Client: The target is a response regulator from Xanthocytophaga: MSSENPFFILVAEDDPDDQDILQILLDTHFPQWHYHIVNNGQLLIDYLSNKTPQPFPVSLVLIDINMPVKDGIETLKSLRTMIEYKYLPVVAFSTSGNKWMEDTFMKAGGNAYLQKPDKLEQMVYVLSQLPELIKKTGNK

The starting nanobody is: EVQLVESGGGLVQTGDSLRLSCAASGSLSSVRSWAWFRQAPGKQRELVARVTSRGYLVYADFAKVRFTISRDTAKQTVYLQMSSLRPEDTAVYYCAVDDEYGYYWGQGTQVTVSS

Structure prediction before any mutation:
Amino acid sequence: MSSENPFFILVAEDDPDDQDILQILLDTHFPQWHYHIVNNGQLLIDYLSNKTPQPFPVSLVLIDINMPVKDGIETLKSLRTMIEYKYLPVVAFSTSGNKWMEDTFMKAGGNAYLQKPDKLEQMVYVLSQLPELIKKTGNK
Amino acid sequence: EVQLVESGGGLVQTGDSLRLSCAASGSLSSVRSWAWFRQAPGKQRELVARVTSRGYLVYADFAKVRFTISRDTAKQTVYLQMSSLRPEDTAVYYCAVDDEYGYYWGQGTQVTVSS
């Protein structure tokens, strides 16, 4: 009988509609996953830095790289200075398909850069790939 | 510091109803959602139901017909009305709330459904 920790996604997303959509999709299609959504990069850093009681370790960070308080690239850079999270998988999730931004994110130590799809079924598919994605990228 | 306390669990028979309550002490900032989870022995904790601050409701498939989540924001309290209980509903039920700063869990309340 498995007592392993669930797949736990920590999400930084500032748009309340995108937050609601993501929460509904995760609850509906991935009920065995755990997730927590914060509004910005600083709150994400605070979550990982503080001794908030959490029953499960974070498996992957999913970041909107254009957040208002602390952008996704700066958030990633901060995470990579934290010894506990030097190797934590970090995936960008962005409406922007900008090649420069993708290159900058990956150069800063990101593990993957994904564009948000327009359709909900495509969003479910993208989310379903996250465990496989971190296996391929987290081995570097 | 936010603390969640569940109540209303107990031993009941198949077909019975129960109403679980969960009250938050302390200050919550910009609540995003309230949820109920359950965990049977040797199984993973699973979502039962969630209500978001904007009013969206999500229910697990096993709960869609038989359970109702509701909240009283003035009392910082969430409820789970459970009907037509079955032995497979036997579990520890946990409430959870997330707000701007954190994700908080209660200690859980046991629900046991006998045949």
């Amino acid at each position: 009988m498995s007592s392993e920790n669930p797949f736990f996604i920590l999400v930084a997303e500032d748009d309340p509609d995108d937050q609601d959509i993501l929460q509904i999709l995760l609850d509906t299609h991935f009920p065995q996953w755990h997730y927590h959504i914060v509004n910005n990069g600083q709150l994400l850093i605070d979550y990982l830095s503080n001794k908030t009681p959490q029953p499960f370790p974070v498996s992957l960070v999913l970041i909107d790289i254009n957040m208002p308080v602390k952008d996704g690239i700066e958030t990633l850079k901060s995470l990579r200075t934290m010894i506990e999270y030097k190797y934590l998988p970090v995936v960008a999730f962005s409406t922007s398909g900008n090649k420069w931004m993708e290159d900058t994110f990956m150069k800063a130590g990101g593990n993957a850069y994904l564009q948000k799809p327009d359709k909900l079924e495509q969003m479910v598919y993208v989310l379903s790939q996250l465990p496989e994605l971190i296996k391929k990228t987290g081995n570097k | 510091e936010v603390q969640l306390v569940e109540s209303g669990g107990g031993l009941v028979q198949t077909g019975d109803s129960l109403r679980l309550s969960c009250a938050a002490s302390g200050s919550l900032s910009s609540v995003r959602s309230w949820a109920w989870f359950r965990q049977a022995p040797g199984k993973q904790r699973e979502l039962v139901a969630r209500v978001t601050s904007r009013g969206y409701l999500v229910y697990a498939d096993f709960a869609k017909v038989r359970f109702t989540i509701s909240r009283d924001t003035a009392k910082q309290t969430v409820y789970l009305q459970m009907s037509s209980l079955r032995p497979e509903d036997t579990a520890v039920y946990y409430c959870a709330v997330d707000d701007e700063y954190g994700y908080y869990w209660g200690q859980g309340t046991q629900v046991t459904v006998s045949s």

Where do they meet?

Consultant: Every structure and binding effect here is predicted by computation, not measured. Numbering is sequential along each chain, without an antibody scheme. The binder's CDR2 faces a target helix bearing Asp17, Asp20, Ile24 and Asp27, while CDR3 lies by the strand around His36. CDR1 reaches between helix and strand.

Client: What happens with the binder mutations arginine 50 to tyrosine and aspartate 98 to serine?

Consultant: The modelled interaction gets much weaker, and no reliable pose emerges. Tyrosine cannot replace Arg50's salt bridge to target Asp27, a plausible cause, though the Asp98 mutation may contribute.

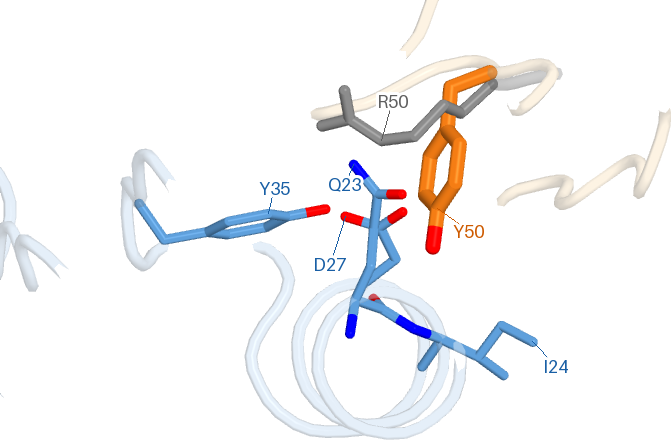
Arginine 50 to tyrosine is overlaid on the earlier pose, with the old side chain gray, the new orange, and target Gln23, Asp27 and Tyr35 blue. Only one of the repeated predictions is pictured each time, with dashes for its possible hydrogen bonds; the text counts only contacts that most of the models share.

Client: And glycine 102 to glutamine?

Consultant: This candidate is a better predicted binder and becomes the template, the design that further mutations build on. Glycine only grazes target His36, whereas glutamine's amide hydrogen-bonds to target Gln54. That apparently outweighs binder Ser33 losing its hydrogen bond to target Gln23.

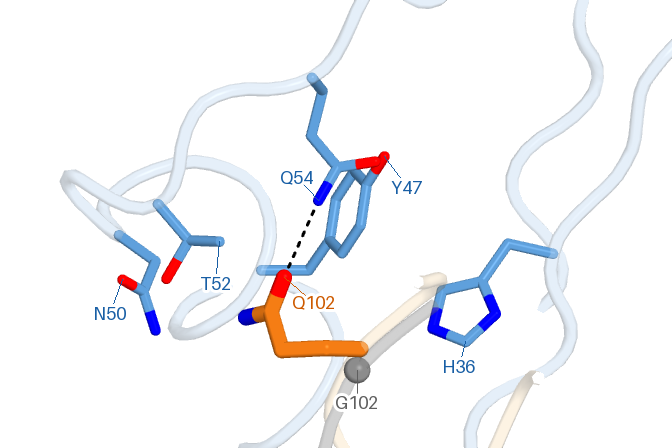
Glycine 102 to glutamine is shown with target His36 and Gln54.

Client: What about arginine 54 to isoleucine, valine 58 to glutamine and tyrosine 103 to proline?

Consultant: That gives a far poorer predicted binder, with no trustworthy placement. Arg54's salt bridges to target Asp17 and Asp20 become impossible, and proline may disturb the backbone hydrogen bond to target Gln54. The effects cannot be separated.

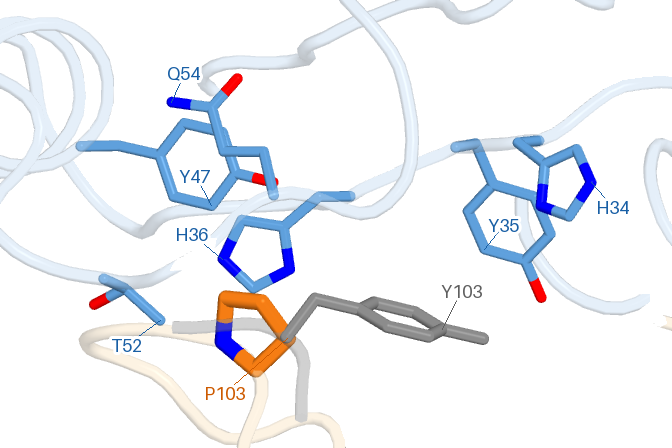
Tyrosine 103 to proline is shown with target His34, His36 and Gln54.

Client: Glutamine 102 to leucine, with tyrosine 103 to leucine?

Consultant: The modelled interaction strengthens, so both enter the template. Leu102 trades the hydrogen bond to target Gln54 for packing against Tyr47 and Asn50. Leu103 leaves target His34 but keeps the His36 contact and backbone bond to Gln54. Either mutation could supply the gain.

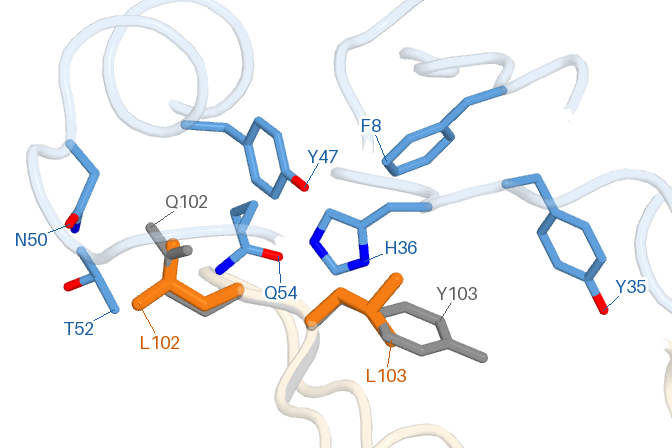
Glutamine 102 and tyrosine 103, each mutated to leucine, appear with target His36, Tyr47, Asn50 and Gln54.

Client: How about arginine 32 to leucine, aspartate 98 to phenylalanine and tyrosine 101 to aspartate?

Consultant: Predicted binding is much weaker, and the pose is uncertain. The candidate removes Arg32's hydrogen bonds to target Gln19, Ile37 and Asn39, adds bulk near target His36, and replaces a ring resting on target Leu43 with a charge. Any of these might hurt.

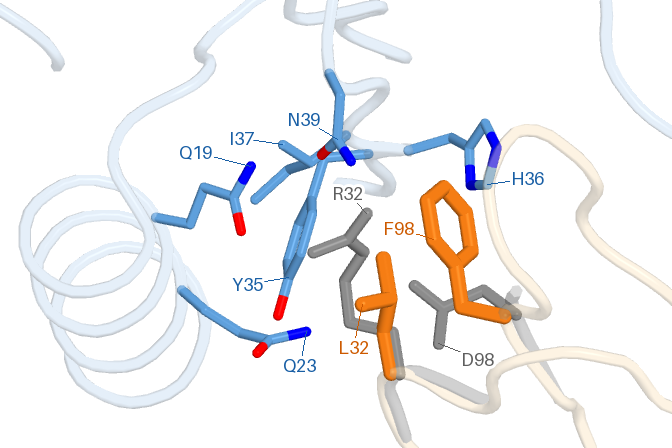
Arginine 32 to leucine and aspartate 98 to phenylalanine are overlaid on the earlier pose near target Gln19, His36 and Ile37.

Client: What does arginine 54 to lysine do?

Consultant: It makes a poorer predicted binder. Arginine pairs with target Asp17 and Asp20, lysine only with Asp20. The charge is unchanged, so arginine's broad guanidinium group probably matters for spanning both.

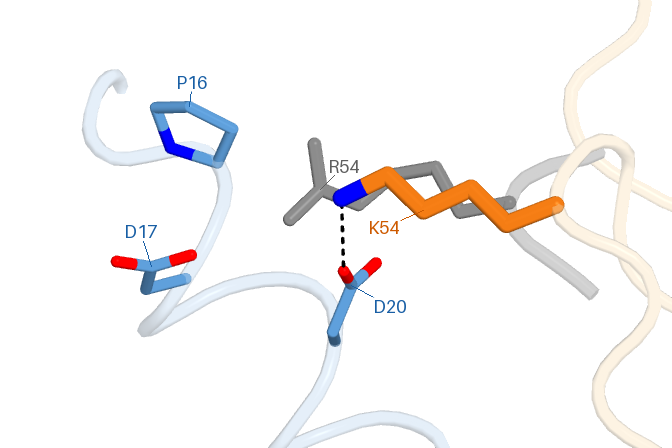
Arginine 54 to lysine is shown with target Asp17 and Asp20.

Client: And valine 58 to phenylalanine?

Consultant: The modelled interaction is about the same, and the template keeps valine. The ring retains target Asp27 and exchanges Ile24 for Thr28, while binder Tyr56 loses contact with target Asp20. Extra bulk seems merely to redistribute the packing.

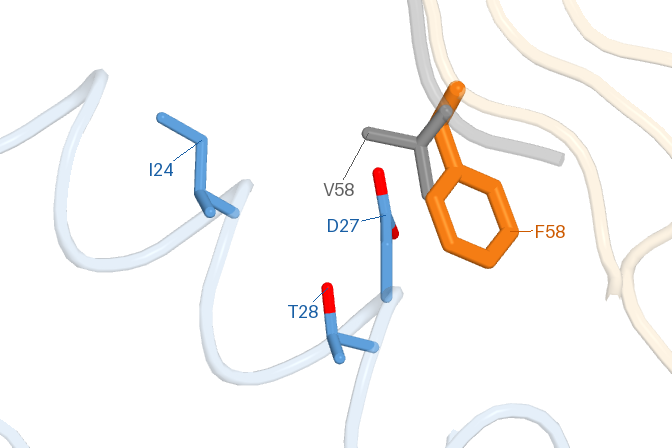
Valine 58 to phenylalanine appears with target Ile24, Asp27 and Thr28.

Client: What about valine 58 to lysine, glutamate 100 to glutamine and leucine 102 to glutamine?

Consultant: Together they make a better predicted binder, the new template. Lys58 leaves target Ile24 but stays against Asp27. Gln100 has no lasting contact where glutamate had only glancing ones, and Gln102 gives up target Tyr47 while hydrogen-bonding to Asn50. The framework also gains contacts with target Pro6 and Pro55 and loses Pro31. A more positive binder may suit this acidic site, but no mutation is isolated.

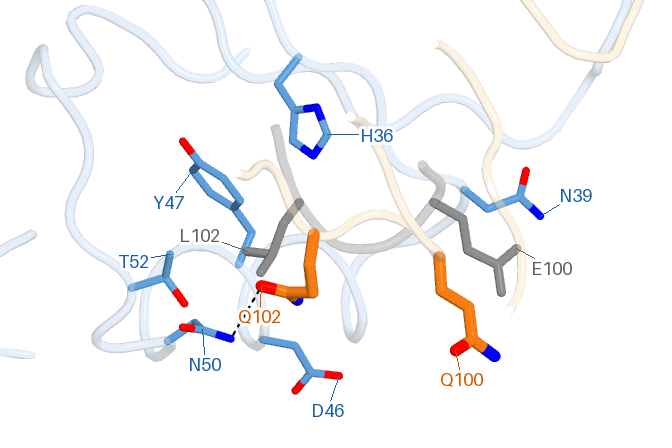
Leucine 102 and glutamate 100, each mutated to glutamine, appear with target Asn39, Tyr47 and Asn50.

Client: Threonine 52 to serine, with tyrosine 56 to aspartate?

Consultant: The modelled interaction weakens sharply. Tyr56 lies across target Gln23, Ile24 and Asp27, hydrogen-bonding to Asp27, while binder Thr52 only brushes the helix. Neither replacement holds a contact, and Arg54 loses target Asp17. Swapping a ring for a carboxylate beside an acidic helix is the likelier cause.

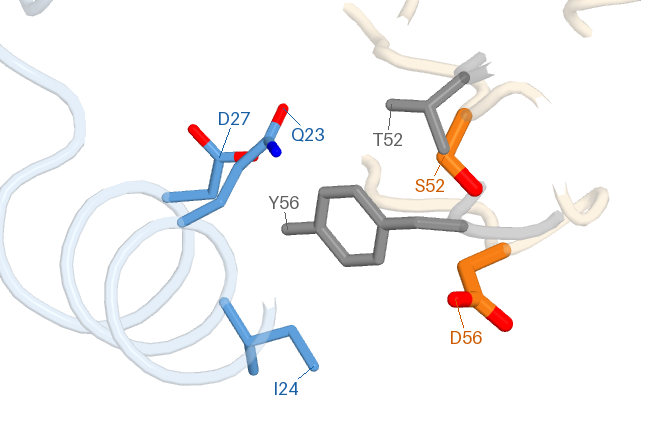
Tyrosine 56 to aspartate and threonine 52 to serine appear with target Gln23, Ile24 and Asp27.

Client: How do arginine 50 to proline, arginine 54 to lysine and leucine 103 to lysine fare?

Consultant: This candidate is a much poorer predicted binder and cannot be placed reliably. Lys54 is already unfavorable alone. Proline also removes Arg50's bonds to target Asp27 and Tyr35, and Lys103 puts a charge where leucine meets target His36.

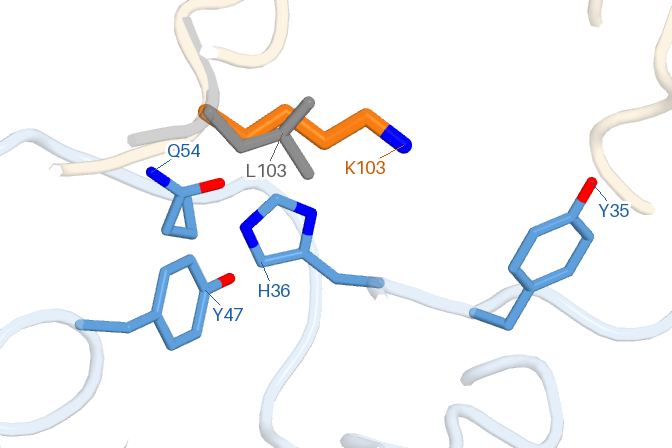
Leucine 103 to lysine is overlaid on the earlier pose near target His36 and Gln54.

Client: And arginine 32 to glutamine?

Consultant: Predicted binding is essentially unchanged, and the template stands. Arginine's hydrogen bonds to target Gln19 and the Ile37 backbone disappear without replacement, suggesting that they contribute little overall.

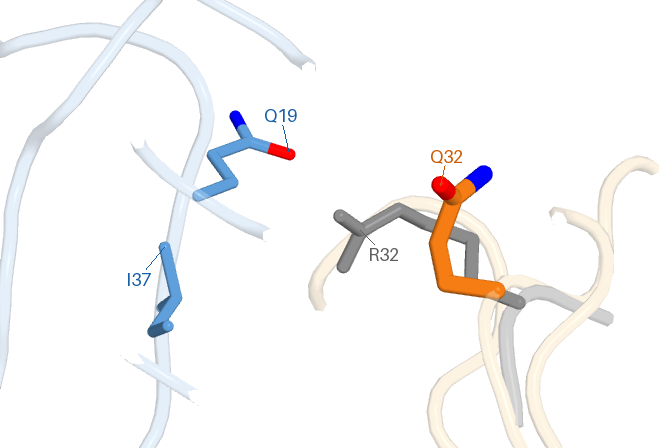
Arginine 32 to glutamine is shown with target Gln19 and Ile37.

Client: What about aspartate 98 to arginine?

Consultant: The modelled interaction becomes far weaker, with no dependable pose. Asp98 sits against target His36, where a long, positive side chain may not fit, although that modest contact alone does not explain so large a loss.

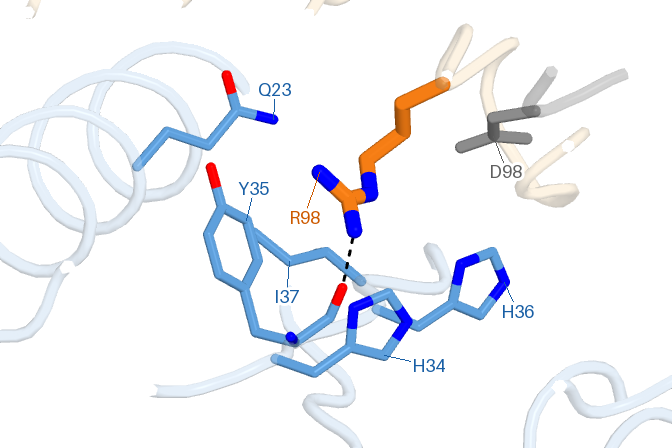
Aspartate 98 to arginine appears with target Gln23, Tyr35 and His36.

Client: Tyrosine 56 to phenylalanine?

Consultant: The result is a poorer predicted binder. The ring keeps target Ile24 and picks up Asp20, but loses Gln23 and the hydrogen bond to Asp27. New contacts, including binder Lys58 with target Thr28, apparently do not make up for the missing hydroxyl.

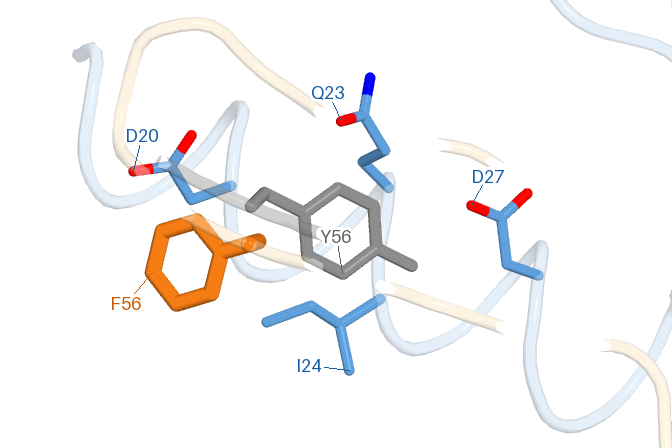
Tyrosine 56 to phenylalanine is shown with target Asp20, Gln23, Ile24 and Asp27.

Client: How about arginine 54 to serine and lysine 58 to tyrosine?

Consultant: Much weaker binding is predicted, and the placement is unresolved. Serine is too short and uncharged to bridge target Asp17 and Asp20, and tyrosine removes a positive charge beside target Asp27. Both may reduce attraction to the helix.

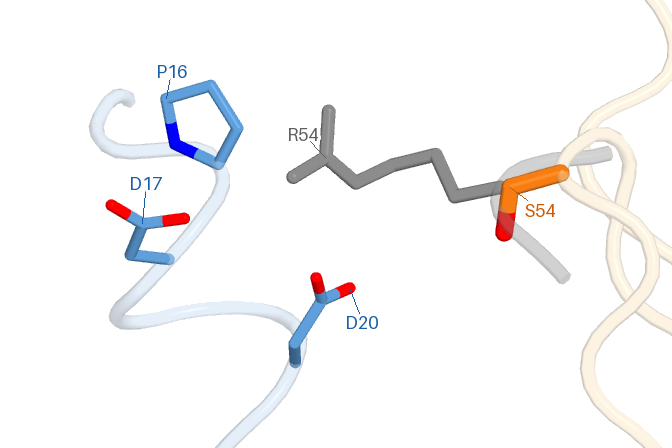
Arginine 54 to serine is overlaid on the earlier pose near target Asp17 and Asp20.

Client: And tyrosine 101 to glutamate?

Consultant: The modelled interaction gets far weaker. Tyr101 covers target Val38, Asn39 and Leu43, hydrogen-bonding to Asn39 and, through its backbone, to His36. Glutamate keeps only Leu43, and binder Arg50 and Tyr56 lose contacts too. The ring probably anchors the loop on a partly hydrophobic patch that suits a carboxylate poorly.

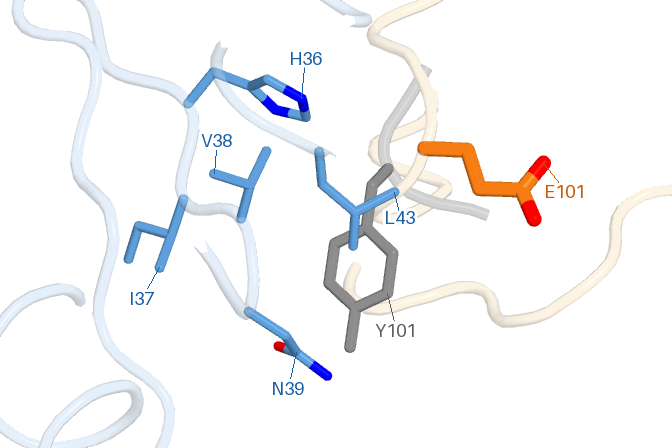
Tyrosine 101 to glutamate appears with target His36, Val38, Asn39 and Leu43.

Client: Which design is best overall?

Consultant: The template carrying valine 58 to lysine, glutamate 100 to glutamine, glycine 102 to glutamine and tyrosine 103 to leucine. It is a far better predicted binder than the starting nanobody, with a confidently modelled interface. Its sequence is: EVQLVESGGGLVQTGDSLRLSCAASGSLSSVRSWAWFRQAPGKQRELVARVTSRGYLKYADFAKVRFTISRDTAKQTVYLQMSSLRPEDTAVYYCAVDDQYQLYWGQGTQVTVSS

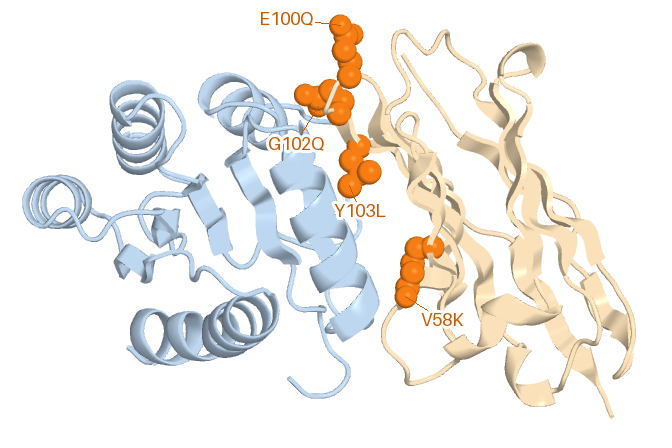
The whole complex shows the target in pale blue and the binder in pale orange, with mutated side chains as orange spheres.

Client: So what does this target want from a binder?

Consultant: Against the target's acidic helix, the predictions favor binder Arg54 spanning the aspartates, Tyr56 with its hydroxyl, and probably Arg50. Along the strand, they favor aromatic Tyr101 and compact Asp98. Binder Lys58, Gln100, Gln102 and Leu103 are favored in combination, with glutamine at 102 also outperforming glycine alone. Positions 32 and 58 tolerate some change. The predictions argue against shortening Arg54, putting bulk at 98, or replacing the tyrosines at 56 and 101 with acids, and less certainly against proline at 50 or 103.